The target is a CAP domain-containing protein from Solirubrobacter.

Target sequence: MTSALLLSLALVDPTVAAVNAERARHRLAPFVQHEVLERSSERFAQRLVRTGRFAHDTRIRVPAGRFTRLGEALAQGEGLSPAAAVRAWMDSPPHRKLLLSTRFTQAGAGAAGSTVRVLHLASAA

Starting minibinder sequence: MAAKNPNSPFPLFGMEIDLEEARKKLKKGETPYVDSAEGERYRILINEETGELTLIEVKPGEEAAA

The two are predicted to dock like this:
Amino acid sequence: MTSALLLSLALVDPTVAAVNAERARHRLAPFVQHEVLERSSERFAQRLVRTGRFAHDTRIRVPAGRFTRLGEALAQGEGLSPAAAVRAWMDSPPHRKLLLSTRFTQAGAGAAGSTVRVLHLASAA
Amino acid sequence: MAAKNPNSPFPLFGMEIDLEEARKKLKKGETPYVDSAEGERYRILINEETGELTLIEVKPGEEAAA
């Protein structure tokens, strides 16, 4: 067990870690966690719980030259664990396409109220 | 998917936005759109001064008249 593995576990959001575990089973590189995506996904998860409104009214900062592509995957359910969210996304072809995409390199995730998980994906410029 | 119910069907939304294409359309004075995995259409707005991207749902029958 290397120090890099221990450090990765301490810094990686549980949902991103679960997504990356699924990507590893498909021989894909892990998404790299990004602070902008972490903040945007957390804010949106909190908004979804606060409003009870299921809609893609996302707001995210995309400075010119930072990202070339964005992706968003949402999951909602009682006691929704990271693993359960990944299973649900993988059972849905358009969401599976996002999770297994080679067009994204970075991710962030947010969770709120034990009921909502948000995954934000991006590609670096 | 967990439980089915008319007011909270799940809840797996997915979308992918090509930011370069969206910005290219905005420079031409065109409106970029994205469709979610559930078939909802959103207008993409980017404030170039702040870099803030927002999505605005386009209701059925509300597509541009002009």
């Amino acid at each position: 067990m290397t120090s890099a593995l221990l450090l990765s576990l301490a810094l990686v959001d549980p949902t991103v870690a679960a997504v990356n575990a699924e990507r590893a089973r498909h021989r894909l590189a892990p998404f790299v966690q990004h602070e902008v995506l972490e903040r945007s996904s957390e804010r949106f998860a909190q908004r979804l719980v606060r409003t009870g409104r299921f809609a893609h009214d996302t707001r995210i900062r995309v400075p010119a030259g930072r990202f070339t592509r964005l992706g968003e995957a949402l999951a909602q359910g009682e006691g929704l664990s990271p693993a359960a969210a990944v299973r649900a996304w993988m059972d849905s072809p358009p969401h599976r396409k996002l999770l297994l995409s080679t067009r994204f390199t970075q991710a962030g995730a947010g969770a709120a109220g034990s009921t909502v998980r948000v995954l934000h994906l991006a590609s670096a410029a | 998917m967990a439980a089915k119910n008319p007011n909270s069907p799940f809840p797996l939304f997915g979308m992918e936005i090509d930011l370069e294409e969206a910005r290219k359309k905005l420079k031409k004075g065109e409106t970029p759109y994205v469709d979610s995995a559930e078939g909802e259409r959103y207008r993409i707005l980017i404030n170039e001064e702040t870099g803030e991207l927002t999505l605005i749902e386009v209701k059925p029958g509300e597509e541009a008249a002009a």

All structures and outcomes below are computed predictions, plausible but never measured.

## Mutant 1: position 18

With D to E at position 18, the binder was predicted to grip the target about as tightly as before. Both acidic side chains formed a salt bridge with target R69, and the longer glutamate also reached target R103. Meanwhile binder E16, on the same strand, lost its bridge to R69, so the changes may have cancelled. The starting design remained the current lead.

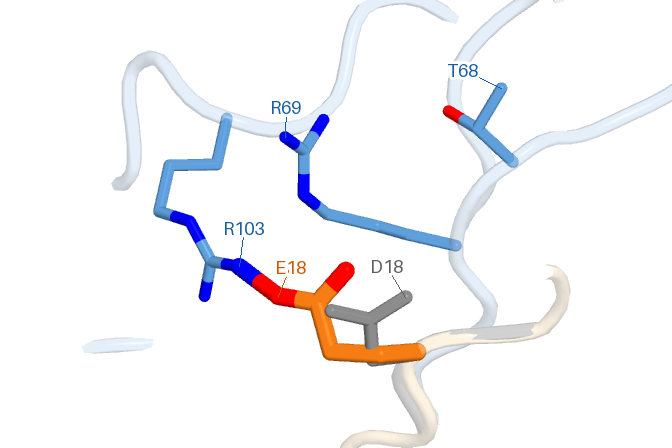
D to E at position 18 beside target T68, R69 and R103, with the old side chain gray, the new one orange and target residues blue. Throughout, dashed lines are the polar contacts of just the one model drawn; the description keeps to bonds found in a majority of the models.

## Mutant 2: position 11

Swapping P to E at position 11 was an improvement in predicted binding. Proline, in the binder's first strand, had rested against target F54 and Q76. Glutamate instead hydrogen-bonded to Q76 through both backbone and side chain. Proline has no backbone NH to donate, so replacing it probably helped the strand pair with the target. This mutant became the current lead.

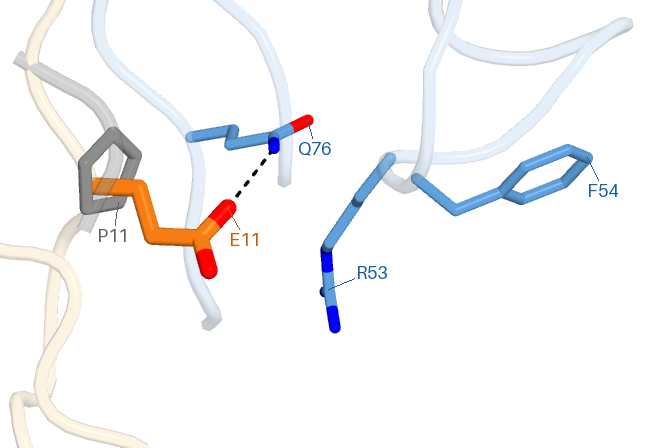
P to E at position 11, with target R53, F54 and Q76.

## Mutant 3: position 17

Once I to A at position 17 was introduced, the modelled binder held the target more loosely. This strand residue kept its backbone hydrogen bond to target L70, but binder L19, R23 and G51 lost contact with target A64, while other contacts appeared. Isoleucine's bulk and preference for strands may have helped position this region. The swap was dropped.

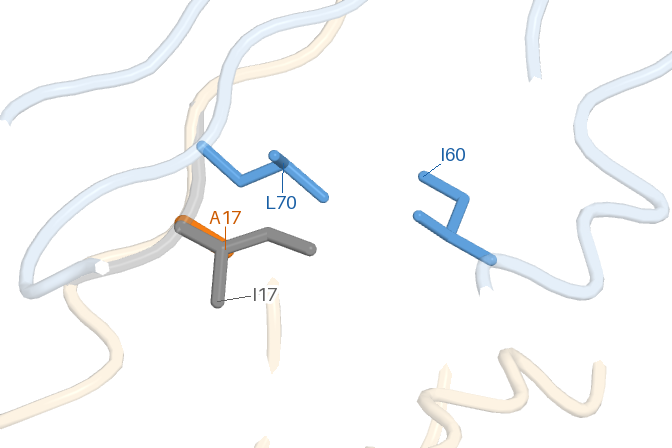
I to A at position 17, with target I60 and L70.

## Mutant 4: positions 38 and 42

With E to L at position 38 and Y to L at position 42, predicted affinity was roughly maintained. In a binder loop, L38 settled against target H95, which glutamate had only grazed. In the third strand, L42 gave up tyrosine's contact with target T58. Gain and loss may have balanced, and neither swap was kept.

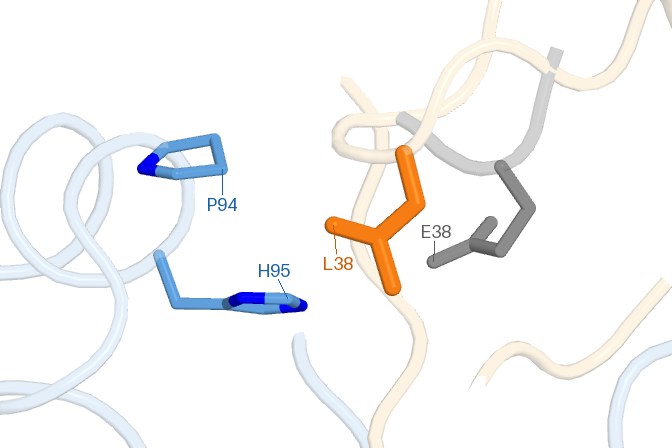
E to L at position 38, with target P94 and H95.

## Mutant 5: position 10

In the mutant with F to Y at position 10, computed binding was about as strong as in the current lead. Either ring, carried on a binder loop, lay against target Q76, G77, L80 and A84. Tyrosine also touched target A88 and hydrogen-bonded to the backbone of target E78. These additions brought no clear benefit, so phenylalanine stayed.

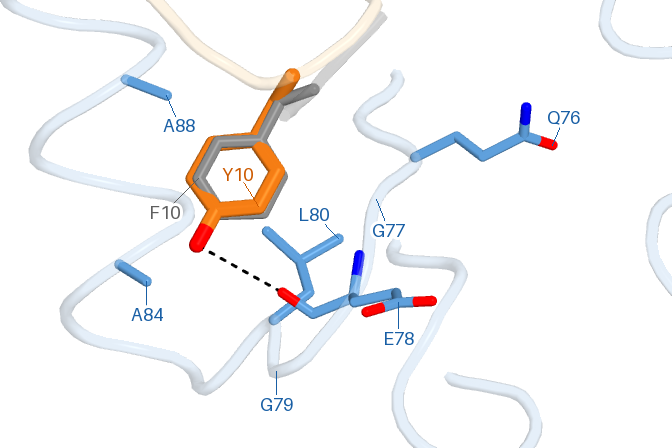
F to Y at position 10, with target Q76 through L80, A84 and A88.

## Mutant 6: positions 13, 52 and 53

The form carrying F to M at position 13, E to I at position 52 and L to I at position 53 was predicted to grip the target more tightly. In the first strand, flexible M13 preserved the backbone bonds to target L74 and H95 while extending its packing from L74 to F54, A55 and H56. Binder G14, M15 and E38 also gained contacts with H56.

In the fourth strand, I52 leaned on target R61, whereas glutamate had hardly engaged the target. The backbone bond at position 53 moved from target V62 to I60, with the new side chain against V62. No single swap can take the credit, and all three entered the current lead.

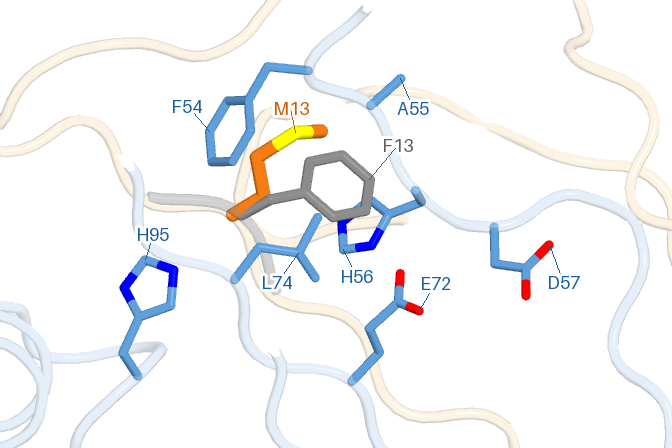
F to M at position 13, with target residues including F54, A55, H56, L74 and H95.

## Mutant 7: position 10

Repeated on the new lead, F to Y at position 10 was neither a clear gain nor a loss in predicted binding. Tyrosine again added target A88 to the ring's existing contacts, this time without the hydrogen bond to target E78. The current lead was unchanged.

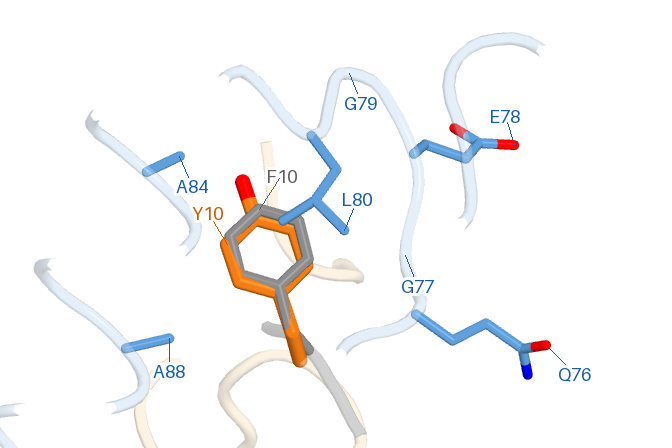
F to Y at position 10, beside target Q76 through L80, A84 and A88.

## Mutant 8: positions 12, 40 and 55

Once L to A at position 12, E to D at position 40 and L to W at position 55 were made, the binder was expected to bind far more loosely. In the first strand, L12 had nestled among target A75, A88, W89 and H95, but alanine reached only H95. Binder D40 lost a faint contact with target H56, while W55 spread beyond target T58 onto H56, I60, L70 and E72.

Vacating the largely hydrophobic patch around position 12 is a plausible cause, though the bulky tryptophan or the aspartate could have contributed. All three were discarded.

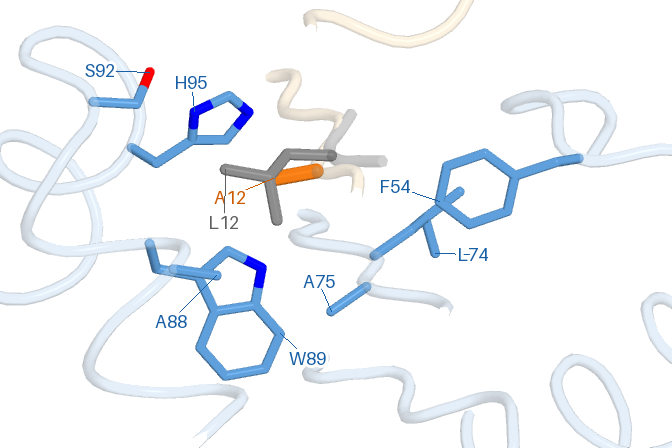
L to A at position 12, with target residues including A75, A88, W89 and H95.

## Mutant 9: position 2

After A to L at position 2, predicted affinity held about level. Neither residue made lasting contact with the target from this loop near the binder's N terminus, so the larger side chain apparently had little to offer. Alanine stayed.

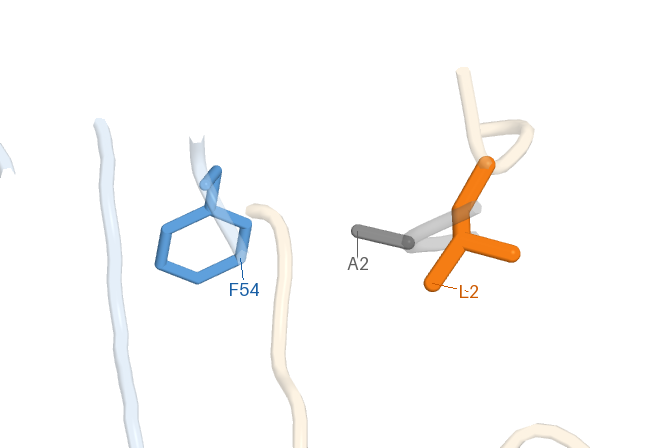
A to L at position 2, with target F54.

## Mutant 10: positions 19, 53 and 55

With L to F at position 19, I to F at position 53 and L to I at position 55, modelled binding was weaker than in the current lead. Each new side chain touched more of the target: helix residue F19 added A64 and R69, while in the fourth strand F53 added packing against I60 and L70, and I55 added D57.

However, binder positions 20, 23, 51 and 53 lost hydrogen bonds to the target backbone, although G51 found another at target A64. The larger rings may have nudged the chains out of alignment. None of the swaps was kept.

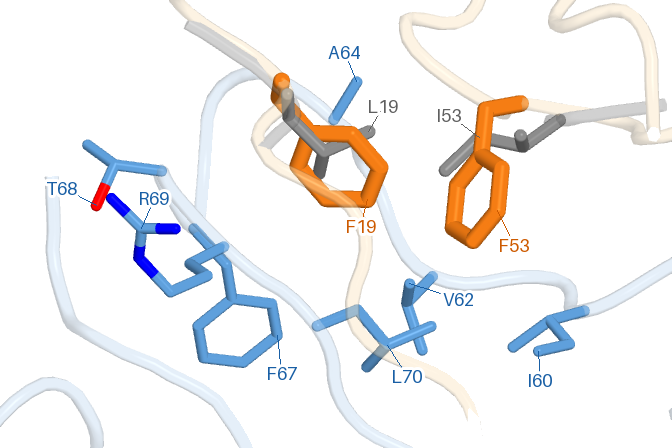
L to F at position 19 and I to F at position 53, with target I60, V62, A64 and F67 through L70.

## Mutant 11: positions 10 and 37

The form with F to Y at position 10 and A to V at position 37 was predicted to hold the target more tightly. Tyrosine once more added target A88, and valine, in a binder loop, sat against target P94 just as alanine had.

Tyrosine alone had made little difference to this same lead, which points to valine or to the combination. Valine may cover the nonpolar proline ring more fully, though it gained no new partner. Both swaps joined the current lead.

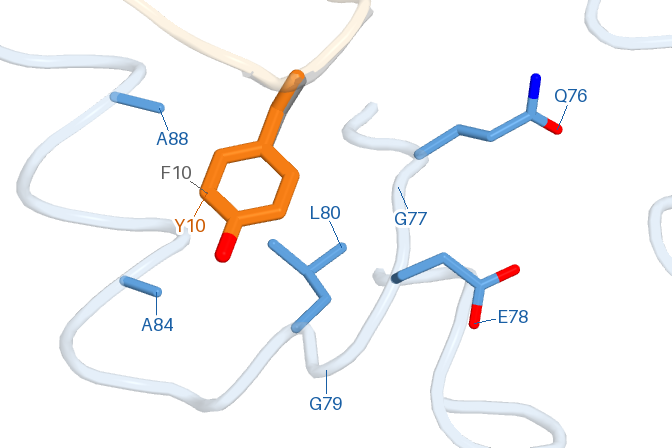
F to Y at position 10, shown with target Q76 through L80, A84 and A88.

## Mutant 12: position 36

In terms of predicted binding, S to T at position 36 left things much as they were. Serine, in the binder's second strand, had only brushed target H56. Threonine, with its extra methyl group, made fuller contact, but without evident benefit. It was not carried forward.

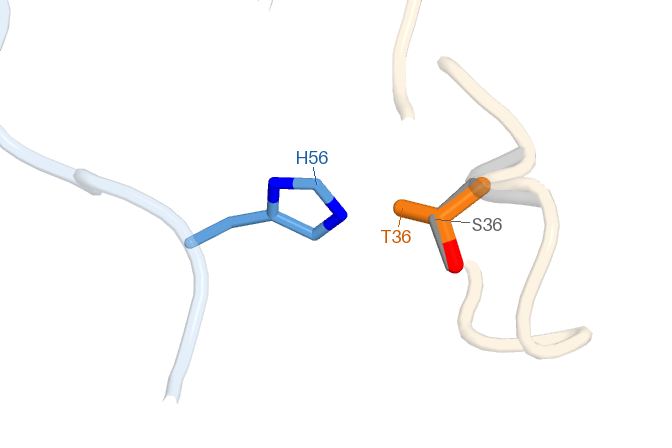
S to T at position 36, with target H56.

## Mutant 13: positions 11 and 13

Once E to L at position 11 and M to E at position 13 were in place, the modelled binder bound more loosely. L11 kept the backbone bond to target Q76 but lost the side-chain one. E13 lost contact with target A55 and put a charge beside the hydrophobic target residues F54 and L74, where shedding water is probably costly. Either swap could be responsible, and both were dropped.

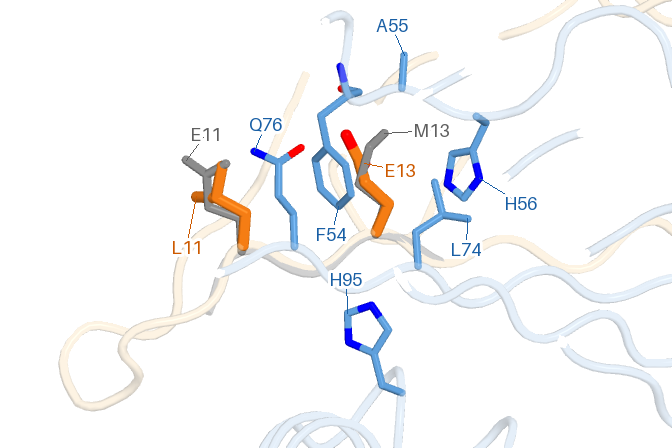
M to E at position 13 and E to L at position 11, with target F54, A55, H56, L74, Q76 and H95.

## Mutant 14: positions 31 and 48

With T to P at position 31 and E to D at position 48, computed affinity was essentially maintained. Both sites lay in binder loops. Position 31 had no persistent target contact before or after, and shortening E48 removed only glancing contacts with target A64 and G65. The current lead stood.

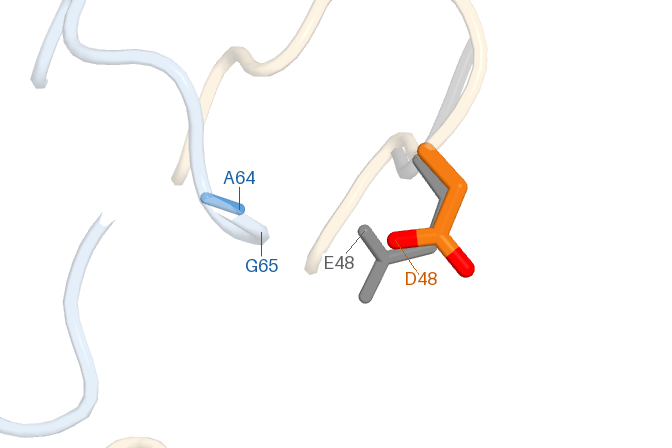
E to D at position 48, with target A64 and G65.

## Mutant 15: positions 3 and 36

In the mutant with A to Y at position 3 and S to T at position 36, predicted binding was about as strong as in the current lead. Tyrosine brought a previously unengaged loop position against target S92 and H95, and threonine again met target H56. The added contacts made no evident difference, and neither swap was retained.

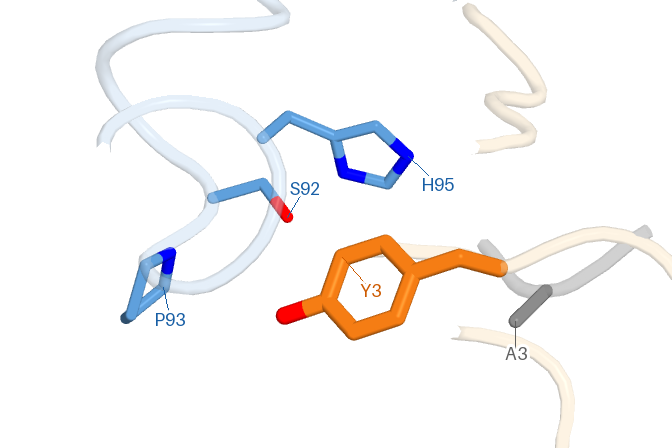
A to Y at position 3, with target S92, P93 and H95.

## Mutant 16: position 48

The form with only E to D at position 48 was predicted to grip the target less tightly. Glutamate had skimmed target A64 and G65, and aspartate skimmed only A64. That small change does not explain the result, especially since the same swap was tolerated alongside proline at position 31. Glutamate stayed.

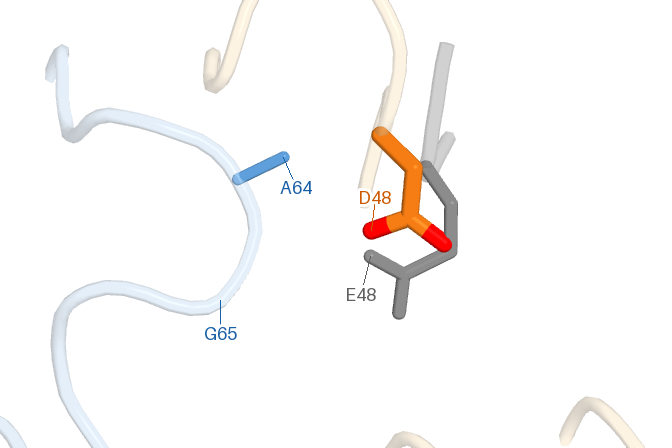
E to D at position 48, beside target A64 and G65.

## Mutant 17: positions 17, 19 and 20

Together, I to T at position 17, L to K at position 19 and E to D at position 20 were a large step backward in predicted binding. T17 kept its backbone bond to target L70. In the binder's helix, K19 gained a hydrogen bond to target F67 but lost leucine's packing against L70, and D20 touched target T68 without the former backbone bond. Binder R23 and G51 also lost hydrogen bonds to the target.

Putting polar side chains in place of hydrophobic ones probably unsettled this junction of strand and helix, though the swaps' effects cannot be separated. None was kept.

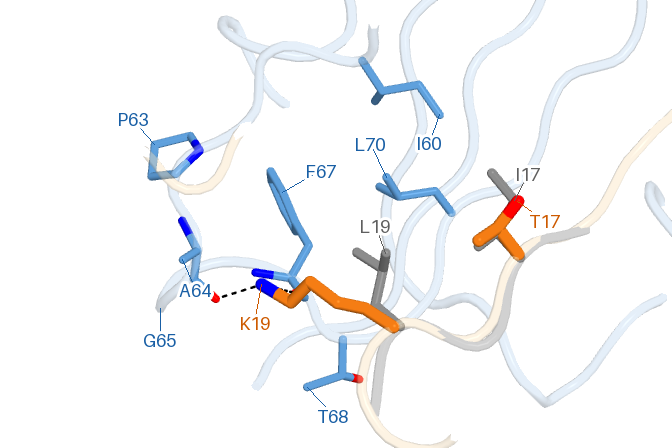
L to K at position 19 and I to T at position 17, with target residues including I60, F67, T68 and L70.

## What the predictions favor

Mutant 11 was the best design overall, with far better predicted binding than the start. It carried F to Y at position 10, P to E at position 11, F to M at position 13, A to V at position 37, E to I at position 52 and L to I at position 53.

Final sequence: MAAKNPNSPYELMGMEIDLEEARKKLKKGETPYVDSVEGERYRILINEETGIITLIEVKPGEEAAA

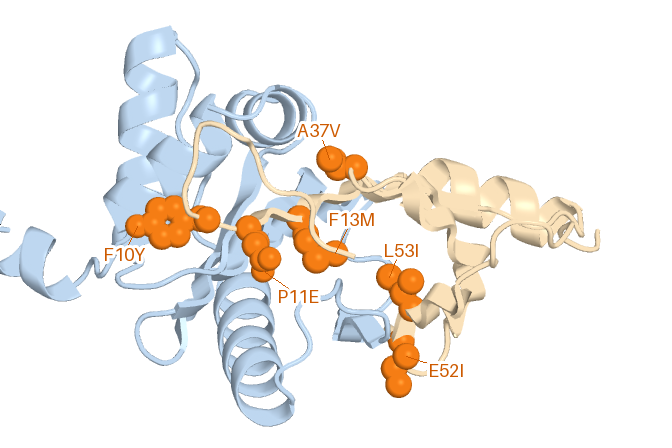
The whole final complex, with the target pale blue, the binder pale orange and side chains that differ from the start as orange spheres.

The predictions favor a binder that pairs backbone to backbone with this target. Binder positions 11, 13, 15 and 17 run along target Q76, L74, E72 and L70, while positions 51, 53 and 55 meet target V62, I60 and T58.

On that framework, they favor glutamate over proline at binder position 11, an aromatic ring at 10 and isoleucine at 17. Acidic residues at 16 and 18 complement the target's R69 and R103 patch. Hydrophobic side chains appear to suit binder L12, M13, L19, V37, I52 and I53, although that evidence comes from combined swaps.

The modelled losses argue against shrinking position 17 or shortening E48 on its own. Less certainly, they warn against shrinking 12, placing charge at 13 or 19, or crowding 19, 53 and 55 with large rings. Extra contacts alone often made little difference, so the predictions favor side chains that fit the target's hydrophobic patches while preserving the backbone pairing.